# Reshaping a nanobody against a DUF2508 family protein

The target was a small DUF2508 family protein from Clostridiaceae. Its binding site lay mostly on helices, where hydrophobic side chains sat among charged ones.

Target sequence: MRGQQSFSNKEKNMSIIYNISNLLKRVKPDMKNNDFEYEEEMKNLKQAHKEWTQAEIYFESVKDDELIDHAIYNLEAAKKKYFYLLNRVREKIEKEKA

Starting nanobody: QVQLQESGGGLVQAGGSLRLSCKASGIILSSANVTWYRQAPGKERELVALILISGSSHTVDSVKGRFTISRDNVQNTVYLEMNNLKPEDTAVYYCNAADFRRGRNYWGQGTQVTVSS

Predicted starting complex, target first:
Amino acid sequence: MRGQQSFSNKEKNMSIIYNISNLLKRVKPDMKNNDFEYEEEMKNLKQAHKEWTQAEIYFESVKDDELIDHAIYNLEAAKKKYFYLLNRVREKIEKEKA
Amino acid sequence: QVQLQESGGGLVQAGGSLRLSCKASGIILSSANVTWYRQAPGKERELVALILISGSSHTVDSVKGRFTISRDNVQNTVYLEMNNLKPEDTAVYYCNAADFRRGRNYWGQGTQVTVSS
């Protein structure tokens, strides 16, 4: 019974969040002073991804024309937050590689 | 390398129509949320229309009933059909493709739309 799990594992391996999490573990195996900071940023990034997903679900469920613009702007906010957090983590990984 | 290329802009009389295209290479638009924005001189860039990976789409109230967004997965292109154009629609129109799973967020260079009265 590995078909769904196999596909899900492959998508996880291609996911930027999963790849960043794995890179952080490899780059900082022994760096105790910064481990908490990176874990917190990864937690926030994962949460932002969930919030984006929920914003899309909300947008697709809204039937009231007066709420659709709210759903769009909620989705736009989730997009901005996600890429802001993602770019911050990317910049920290690049600094640790130097 | 990812490229988004907008086209189809130009000068048009009020009441006229234009069809903007956002053609992509290096990224599959059916795996991304695609958003059209516009920016008039001296104004903030504003969202105009979006289409999600699922195909769900919407245009904002200021252009509702006049603009339509659509996607052609075979041509890897997103369109913005603009009807009954007004001088206030004059702006540079940008397409944006965001693939949250891969962490890709790309912009085209923009295409000018000028609506004369």

Numbering runs sequentially along each chain, without an antibody scheme. No experiment stands behind the structures or binding outcomes here; all are computed predictions.

At the start, the binder's CDR2 loop covered target Phe59, Glu60, Ile68 and Ile72, while CDR3 reached target Trp52, Lys79, Tyr82 and Phe83. CDR1 and the framework added further contacts. Each mutant carried a pair of binder swaps, made on the best design so far and compared with it.

## 1. Positions 33 and 56

The way I read the prediction, asparagine 33 to aspartate with serine 56 to valine was a large loss for binding. No reliable pose emerged. Binder Asn33, in CDR1, had hydrogen-bonded to target Glu56, which an aspartate would probably repel. Binder Ser56, in CDR2, had rested against target Phe59 and Glu60.

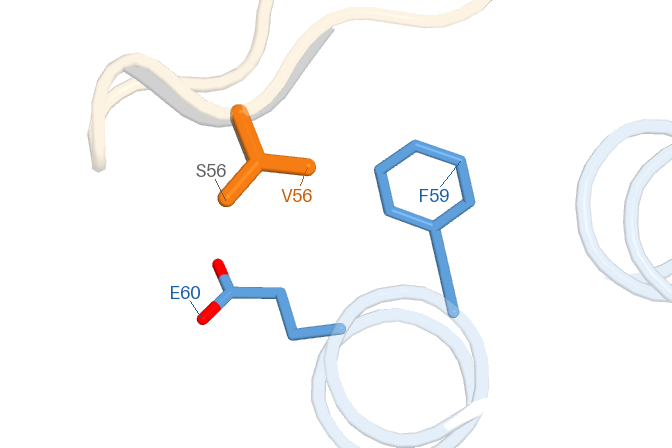
Serine 56 to valine, overlaid on the earlier pose near target Phe59 and Glu60, with the old side chain gray, the new one orange and target residues blue. Here and below, any dashes link polar atoms that lie close in one sampled model; a bond that most other predictions lack is treated as absent in the text.

## 2. Positions 56 and 100

Introducing serine 56 to leucine and phenylalanine 100 to tyrosine decreased predicted affinity. Binder Leu56 kept serine's neighbors. In CDR3, Tyr100 still touched target Trp52 and Tyr82 but traded Lys79 and Phe83 for His49 and Glu56, perhaps a poorer seat for an aromatic ring.

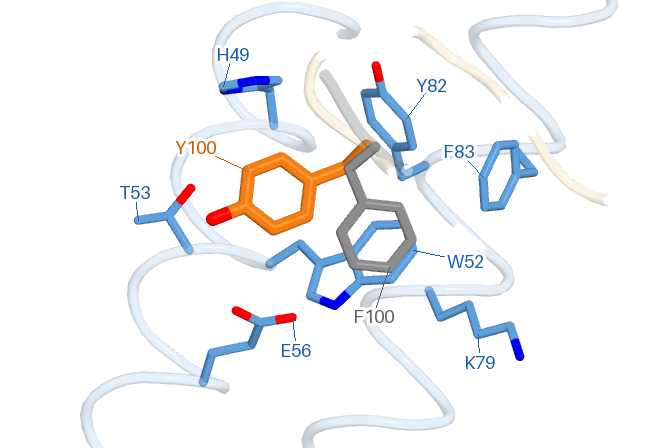
Phenylalanine 100 to tyrosine among target His49, Trp52, Glu56, Tyr82 and Phe83.

## 3. Positions 57 and 99

Serine 57 to arginine with aspartate 99 to leucine sharply weakened modelled binding, leaving the pose uncertain. Binder Ser57, in CDR2, had only grazed target Phe59, as Asp99, in CDR3, had grazed target Phe83. Such faint contacts did not explain the loss.

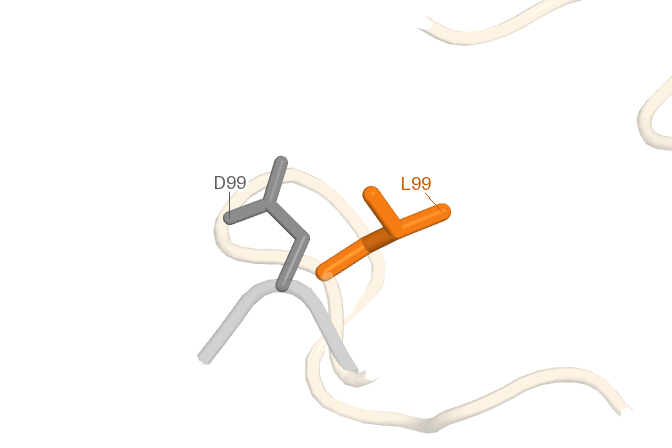
Aspartate 99 to leucine, overlaid on the earlier pose, with no target residue near enough to draw.

## 4. Positions 56 and 101

As I read it, serine 56 to tyrosine with arginine 101 to serine was a large predicted loss. The mutant could not be placed reliably. Binder Arg101, in CDR3, had formed a backbone-to-backbone hydrogen bond with target Ile16. Serine could do likewise, so any harm there may have come through loop shape.

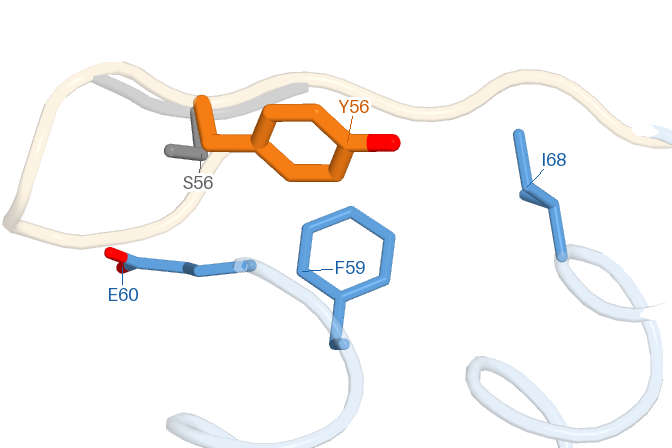
Serine 56 to tyrosine, overlaid on the earlier pose beside target Phe59, Glu60 and Ile68.

## 5. Positions 50 and 96

Introducing leucine 50 to threonine and asparagine 96 to lysine greatly decreased predicted affinity, with no dependable pose. Both swaps had plausible costs. Threonine would cover less of target Phe59 and Ile72 than CDR2's leucine had. Lysine would bring a like charge to target Lys79, the hydrogen-bond partner of CDR3's Asn96.

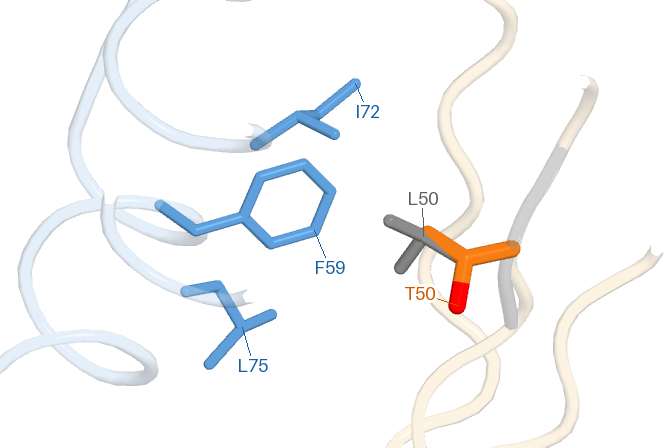
Leucine 50 to threonine, overlaid on the earlier pose near target Phe59, Ile72 and Leu75.

## 6. Positions 96 and 102

Asparagine 96 to aspartate with arginine 102 to lysine left modelled binding about as it was. Binder Asp96 turned the hydrogen bond with target Lys79 into a salt bridge, and Lys102 gained a backbone bond to target Arg90. However, binder Arg104 came near that same positive charge, possibly offsetting the gains. Neither swap was kept.

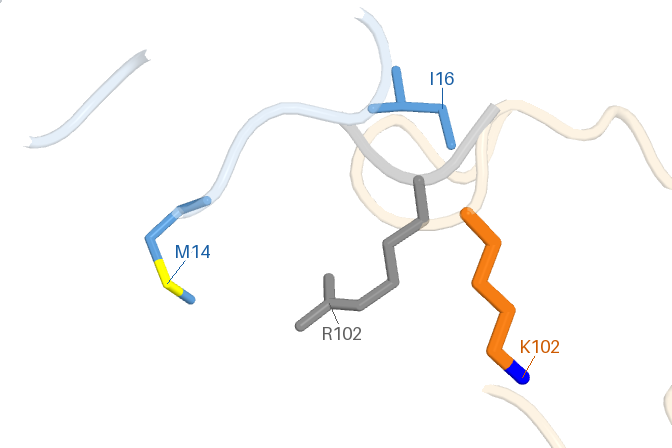
Arginine 102 to lysine near target Met14 and Ile16.

## 7. Positions 56 and 99

To my eye, serine 56 to leucine with aspartate 99 to glycine was a large loss for predicted binding. The pose was unresolved. Leucine 56 had still allowed a pose in mutant 2, which cast suspicion on glycine, whose flexibility might have loosened CDR3.

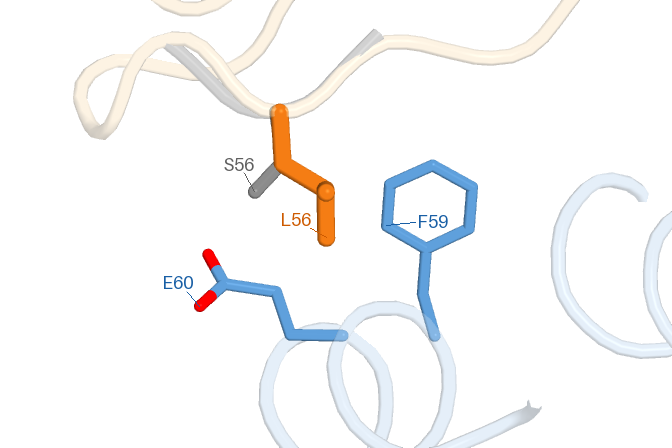
Serine 56 to leucine, overlaid on the earlier pose beside target Phe59 and Glu60.

## 8. Positions 96 and 101

Introducing asparagine 96 to histidine and arginine 101 to serine decreased predicted affinity steeply, and no trustworthy pose formed. Histidine's bulkier ring may have fitted poorly against target Lys79. Serine 101 had also been in mutant 4, so either swap could have been responsible.

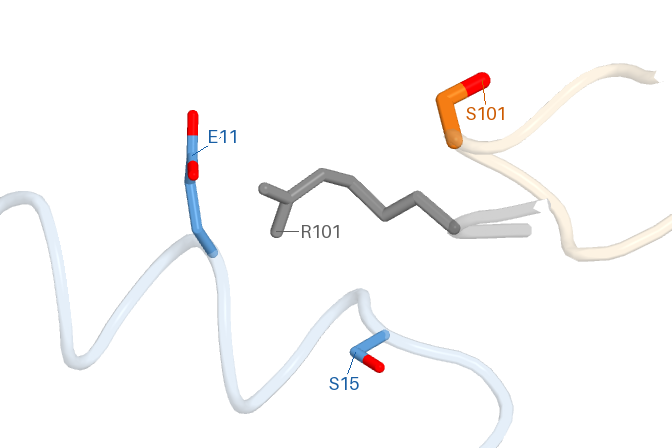
Arginine 101 to serine, overlaid on the earlier pose near target Glu11 and Ser15.

## 9. Positions 56 and 57

Serine 56 to arginine with serine 57 to isoleucine left computed binding essentially as it was. Binder Arg56 added hydrogen bonds to the backbone of target Phe59, Glu60 and Val62, while Ile57 stayed peripheral. The cost of immobilizing a long, well-hydrated side chain may have canceled those bonds. The pair was set aside.

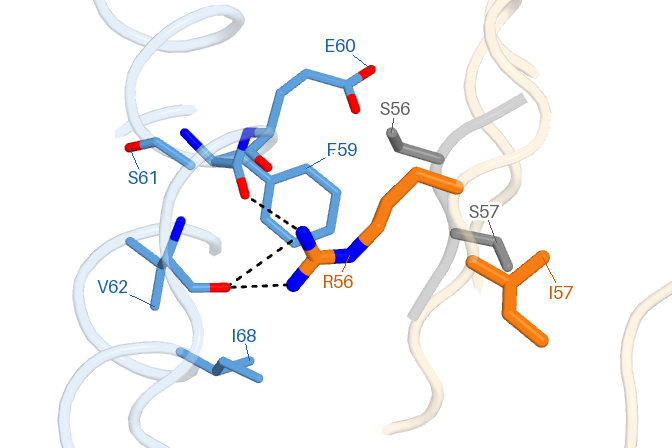
Serine 56 to arginine and serine 57 to isoleucine near target Phe59, Glu60, Val62 and Ile68.

## 10. Positions 52 and 103

I read leucine 52 to isoleucine with glycine 103 to aspartate as a large predicted loss. No convincing pose remained. In CDR2, Leu52 had nestled against target Glu56, Phe59 and Glu60, a fit that isoleucine's earlier branch might spoil. In CDR3, Gly103 had bonded through its backbone to target Arg90, whose positive charge did not rescue the aspartate mutant.

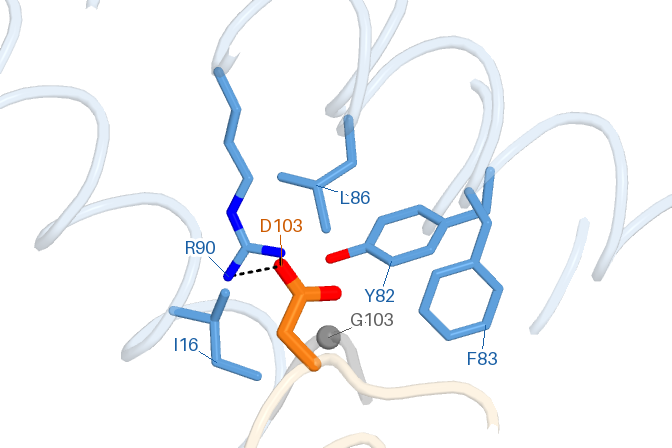
Glycine 103 to aspartate near target Ile16, Tyr82, Phe83, Leu86 and Arg90.

## 11. Positions 99 and 103

Introducing aspartate 99 to isoleucine and glycine 103 to tyrosine greatly decreased expected affinity, without a reliable pose. Tyrosine might have disturbed the backbone bond to target Arg90. Yet every mutant lacking binder Asp99 had fared badly, suggesting that it supported CDR3's shape despite scarcely meeting the target.

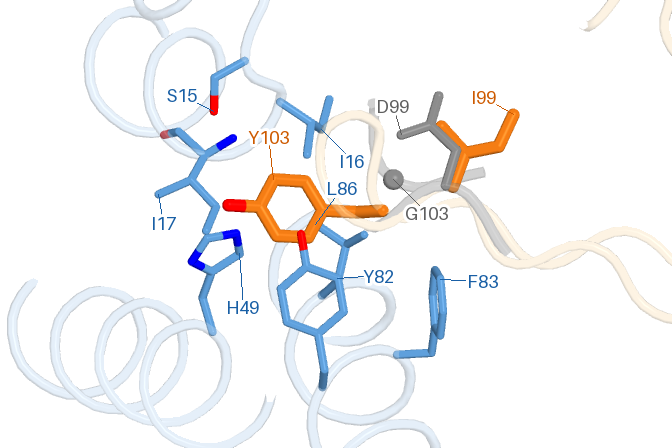
Aspartate 99 to isoleucine and glycine 103 to tyrosine, overlaid on the earlier pose near target Ile16, Tyr82, Phe83 and Leu86.

## 12. Positions 50 and 98

Leucine 50 to phenylalanine with alanine 98 to isoleucine severely weakened modelled binding, and the placement was uncertain. Binder Leu50 already met target Phe59 and Ile72, and CDR3's Ala98 met target Phe83. Both swaps added hydrophobic bulk where there may have been no room.

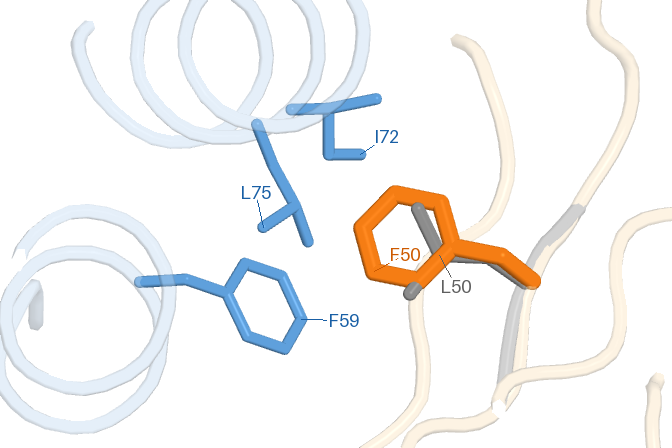
Leucine 50 to phenylalanine, overlaid on the earlier pose near target Phe59, Ile72 and Leu75.

## 13. Positions 58 and 105

The way I read the prediction, histidine 58 to asparagine with asparagine 105 to glutamate was a gain for binding. In CDR2, the smaller Asn58 retained contact with target Phe59, Ile68 and Ile72. In CDR3, Glu105 stayed against target Phe83 and added a salt bridge to target Lys79. Binder Leu50 also reached target Leu75, although binder residues 100 and 101 lost their backbone bonds.

The salt bridge was a plausible contributor, but neither swap was tested alone. Both were carried forward in the best design so far.

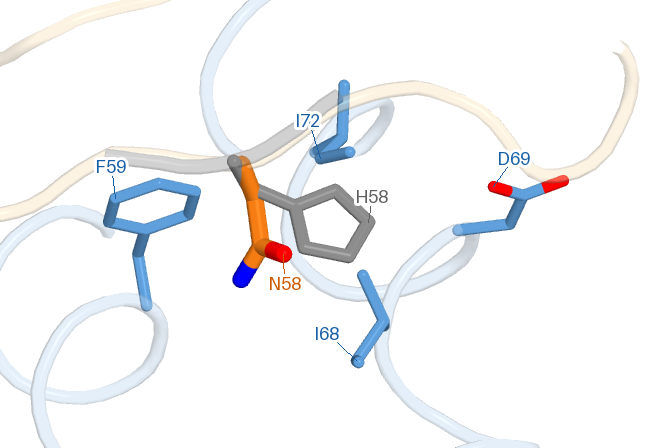
Histidine 58 to asparagine beside target Phe59, Ile68, Asp69 and Ile72.

## 14. Positions 50 and 101

Introducing leucine 50 to tyrosine and arginine 101 to glycine sharply decreased predicted affinity. Binder Tyr50 kept target Leu75 but lost Phe59 and Ile72, suggesting that this patch suited leucine's shape better. Binder Gly101 only brushed target Ile16, as arginine had, though it may have loosened the loop.

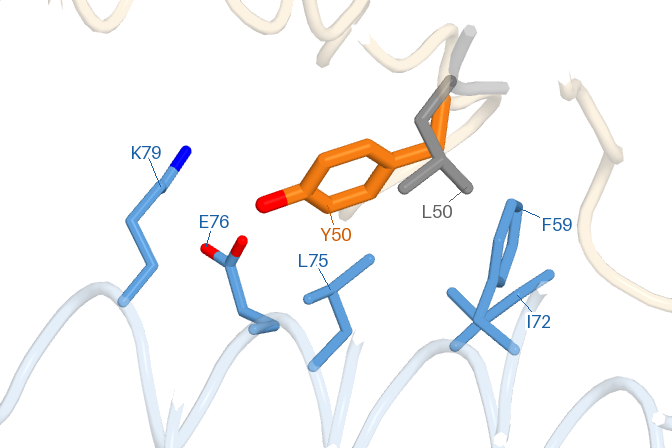
Leucine 50 to tyrosine among target Phe59, Ile72, Leu75, Glu76 and Lys79.

## 15. Positions 56 and 103

Serine 56 to threonine with glycine 103 to arginine left modelled binding much as it was. Binder Thr56 touched target Phe59 as well as Glu60. Binder Arg103 kept the backbone bond to target Arg90 and reached target Asn19, but placed like charges together, and Glu105 lost its salt bridge. Gains and costs seemingly balanced, and neither swap was kept.

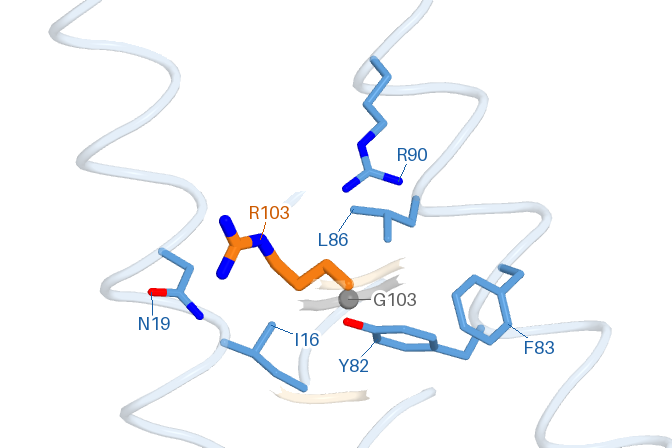
Glycine 103 to arginine near target Ile16, Asn19, Leu86 and Arg90.

## 16. Positions 56 and 100

As I see it, serine 56 to tyrosine with phenylalanine 100 to valine was a non-event for predicted binding. Binder Tyr56 lay against target Phe59 and Glu60, so that site could accommodate bulk. By now, binder Phe100 rested only on target Trp52, a contact valine preserved, suggesting that the ring was dispensable. The best design so far stood.

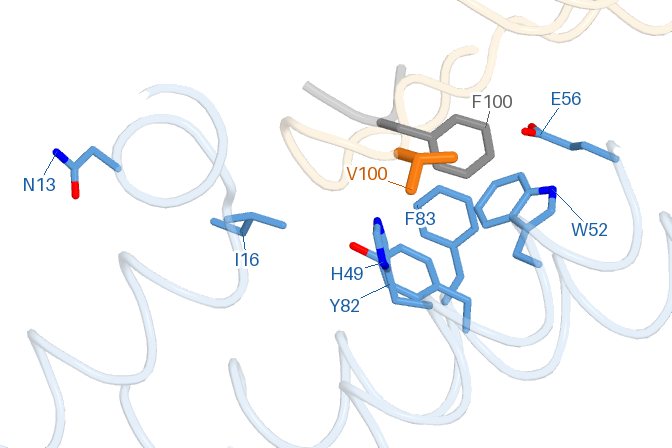
Phenylalanine 100 to valine near target His49, Trp52, Glu56 and Tyr82.

## 17. Positions 52 and 105

Introducing leucine 52 to phenylalanine and glutamate 105 to aspartate greatly decreased computed affinity. The pose shifted: binder Phe52 lost target Glu60, Leu50 lost target Ile72 and Leu75, and Asn58 lost target Ile68. Binder Asp105 preserved both the salt bridge and the Phe83 contact, so I suspected that the larger ring had displaced CDR2.

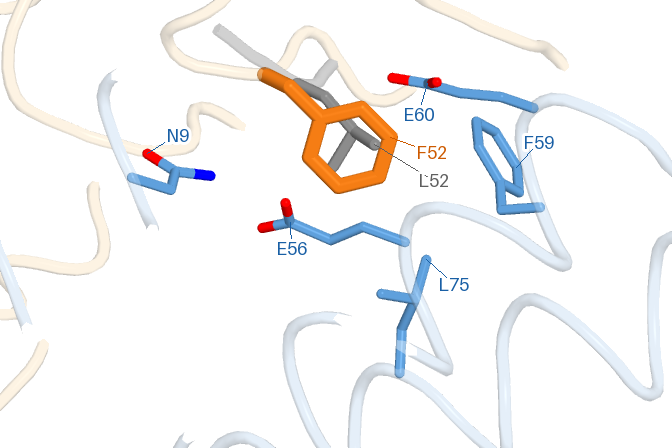
Leucine 52 to phenylalanine near target Glu56, Phe59, Glu60 and Leu75.

## 18. Positions 56 and 100

Serine 56 to alanine with phenylalanine 100 to lysine strengthened modelled binding. Binder Ala56 touched target Phe59 and Glu60. Binder Lys100 lay along target His49, Trp52 and Tyr82, hydrogen-bonded to Thr53 and formed a salt bridge with Glu56. The backbone bonds from binder residues 100 and 101 to target Tyr82 and Ile16 returned.

Lysine seemed suited to this spot, offering a hydrocarbon stem to the rings and a charged tip to the polar groups, although alanine's share was unknown. This mutant became the best design so far.

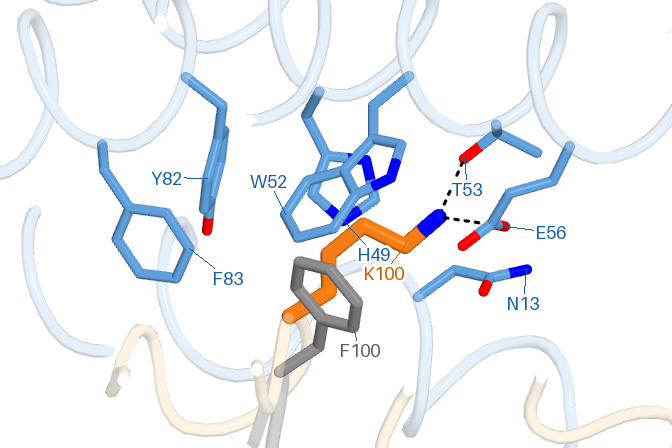
Phenylalanine 100 to lysine among target His49, Trp52, Thr53, Glu56 and Tyr82.

## 19. Positions 33 and 100

In my reading, asparagine 33 to aspartate with lysine 100 to valine was a large predicted loss, with no credible pose. Valine had been tolerated in mutant 16, but here it removed a positive partner of target Glu56 just as aspartate brought a negative charge alongside.

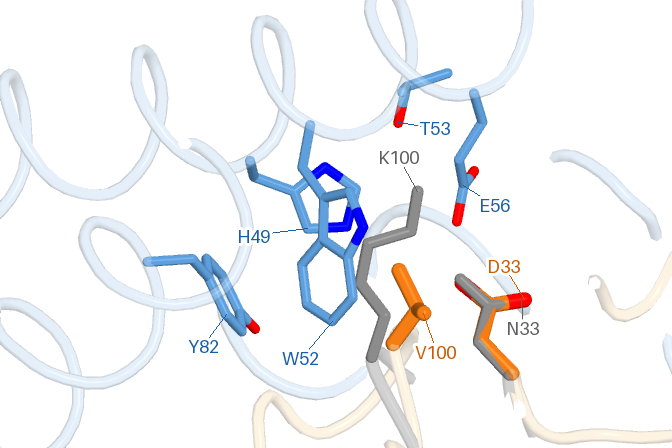
Asparagine 33 to aspartate and lysine 100 to valine, overlaid on the earlier pose near target Trp52, Thr53, Glu56 and Tyr82.

## The final design

Mutant 18 was the best overall, with a confidently modelled interface and much better predicted binding than the start. It carried serine 56 to alanine, histidine 58 to asparagine, phenylalanine 100 to lysine and asparagine 105 to glutamate.

Final sequence: QVQLQESGGGLVQAGGSLRLSCKASGIILSSANVTWYRQAPGKERELVALILISGASNTVDSVKGRFTISRDNVQNTVYLEMNNLKPEDTAVYYCNAADKRRGREYWGQGTQVTVSS

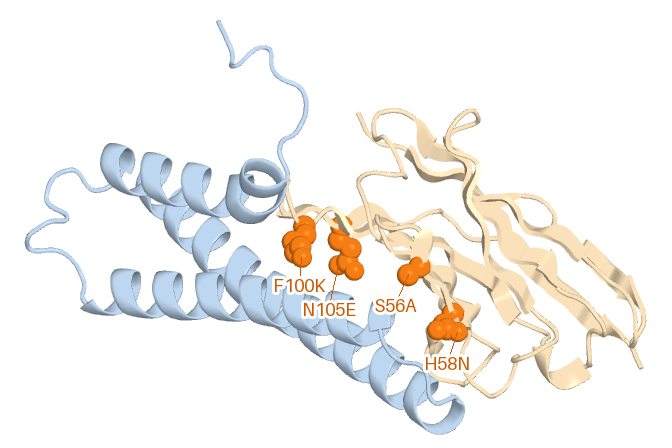
The final complex, with the target pale blue, the binder pale orange and side chains differing from the start as orange spheres.

## What this target wants

The predictions favored a close hydrophobic fit over target Phe59, Ile72 and Leu75, supplied by binder Leu50 and Leu52. Asn58 fitted beside them, while position 56 accepted varied side chains. The untested framework residues Tyr37, Leu47 and Lys64 extended the interface to target Glu76, Ile72 and Asp65, respectively.

They also favored matched polar partners. Target Glu56 took binder Asn33 and the long, positive Lys100. Target Lys79 took asparagine or aspartate at binder position 96, plus Glu105, which joined the small Ala98 against target Phe83.

Because swaps came in pairs, the warnings remain inferences. The predictions argued against reshaping either CDR2 leucine, placing aspartate at binder position 33, or putting lysine or histidine at 96. They also discouraged replacing binder Asp99 or Arg101, which may have held CDR3 in shape, and gave no reason to enlarge Gly103.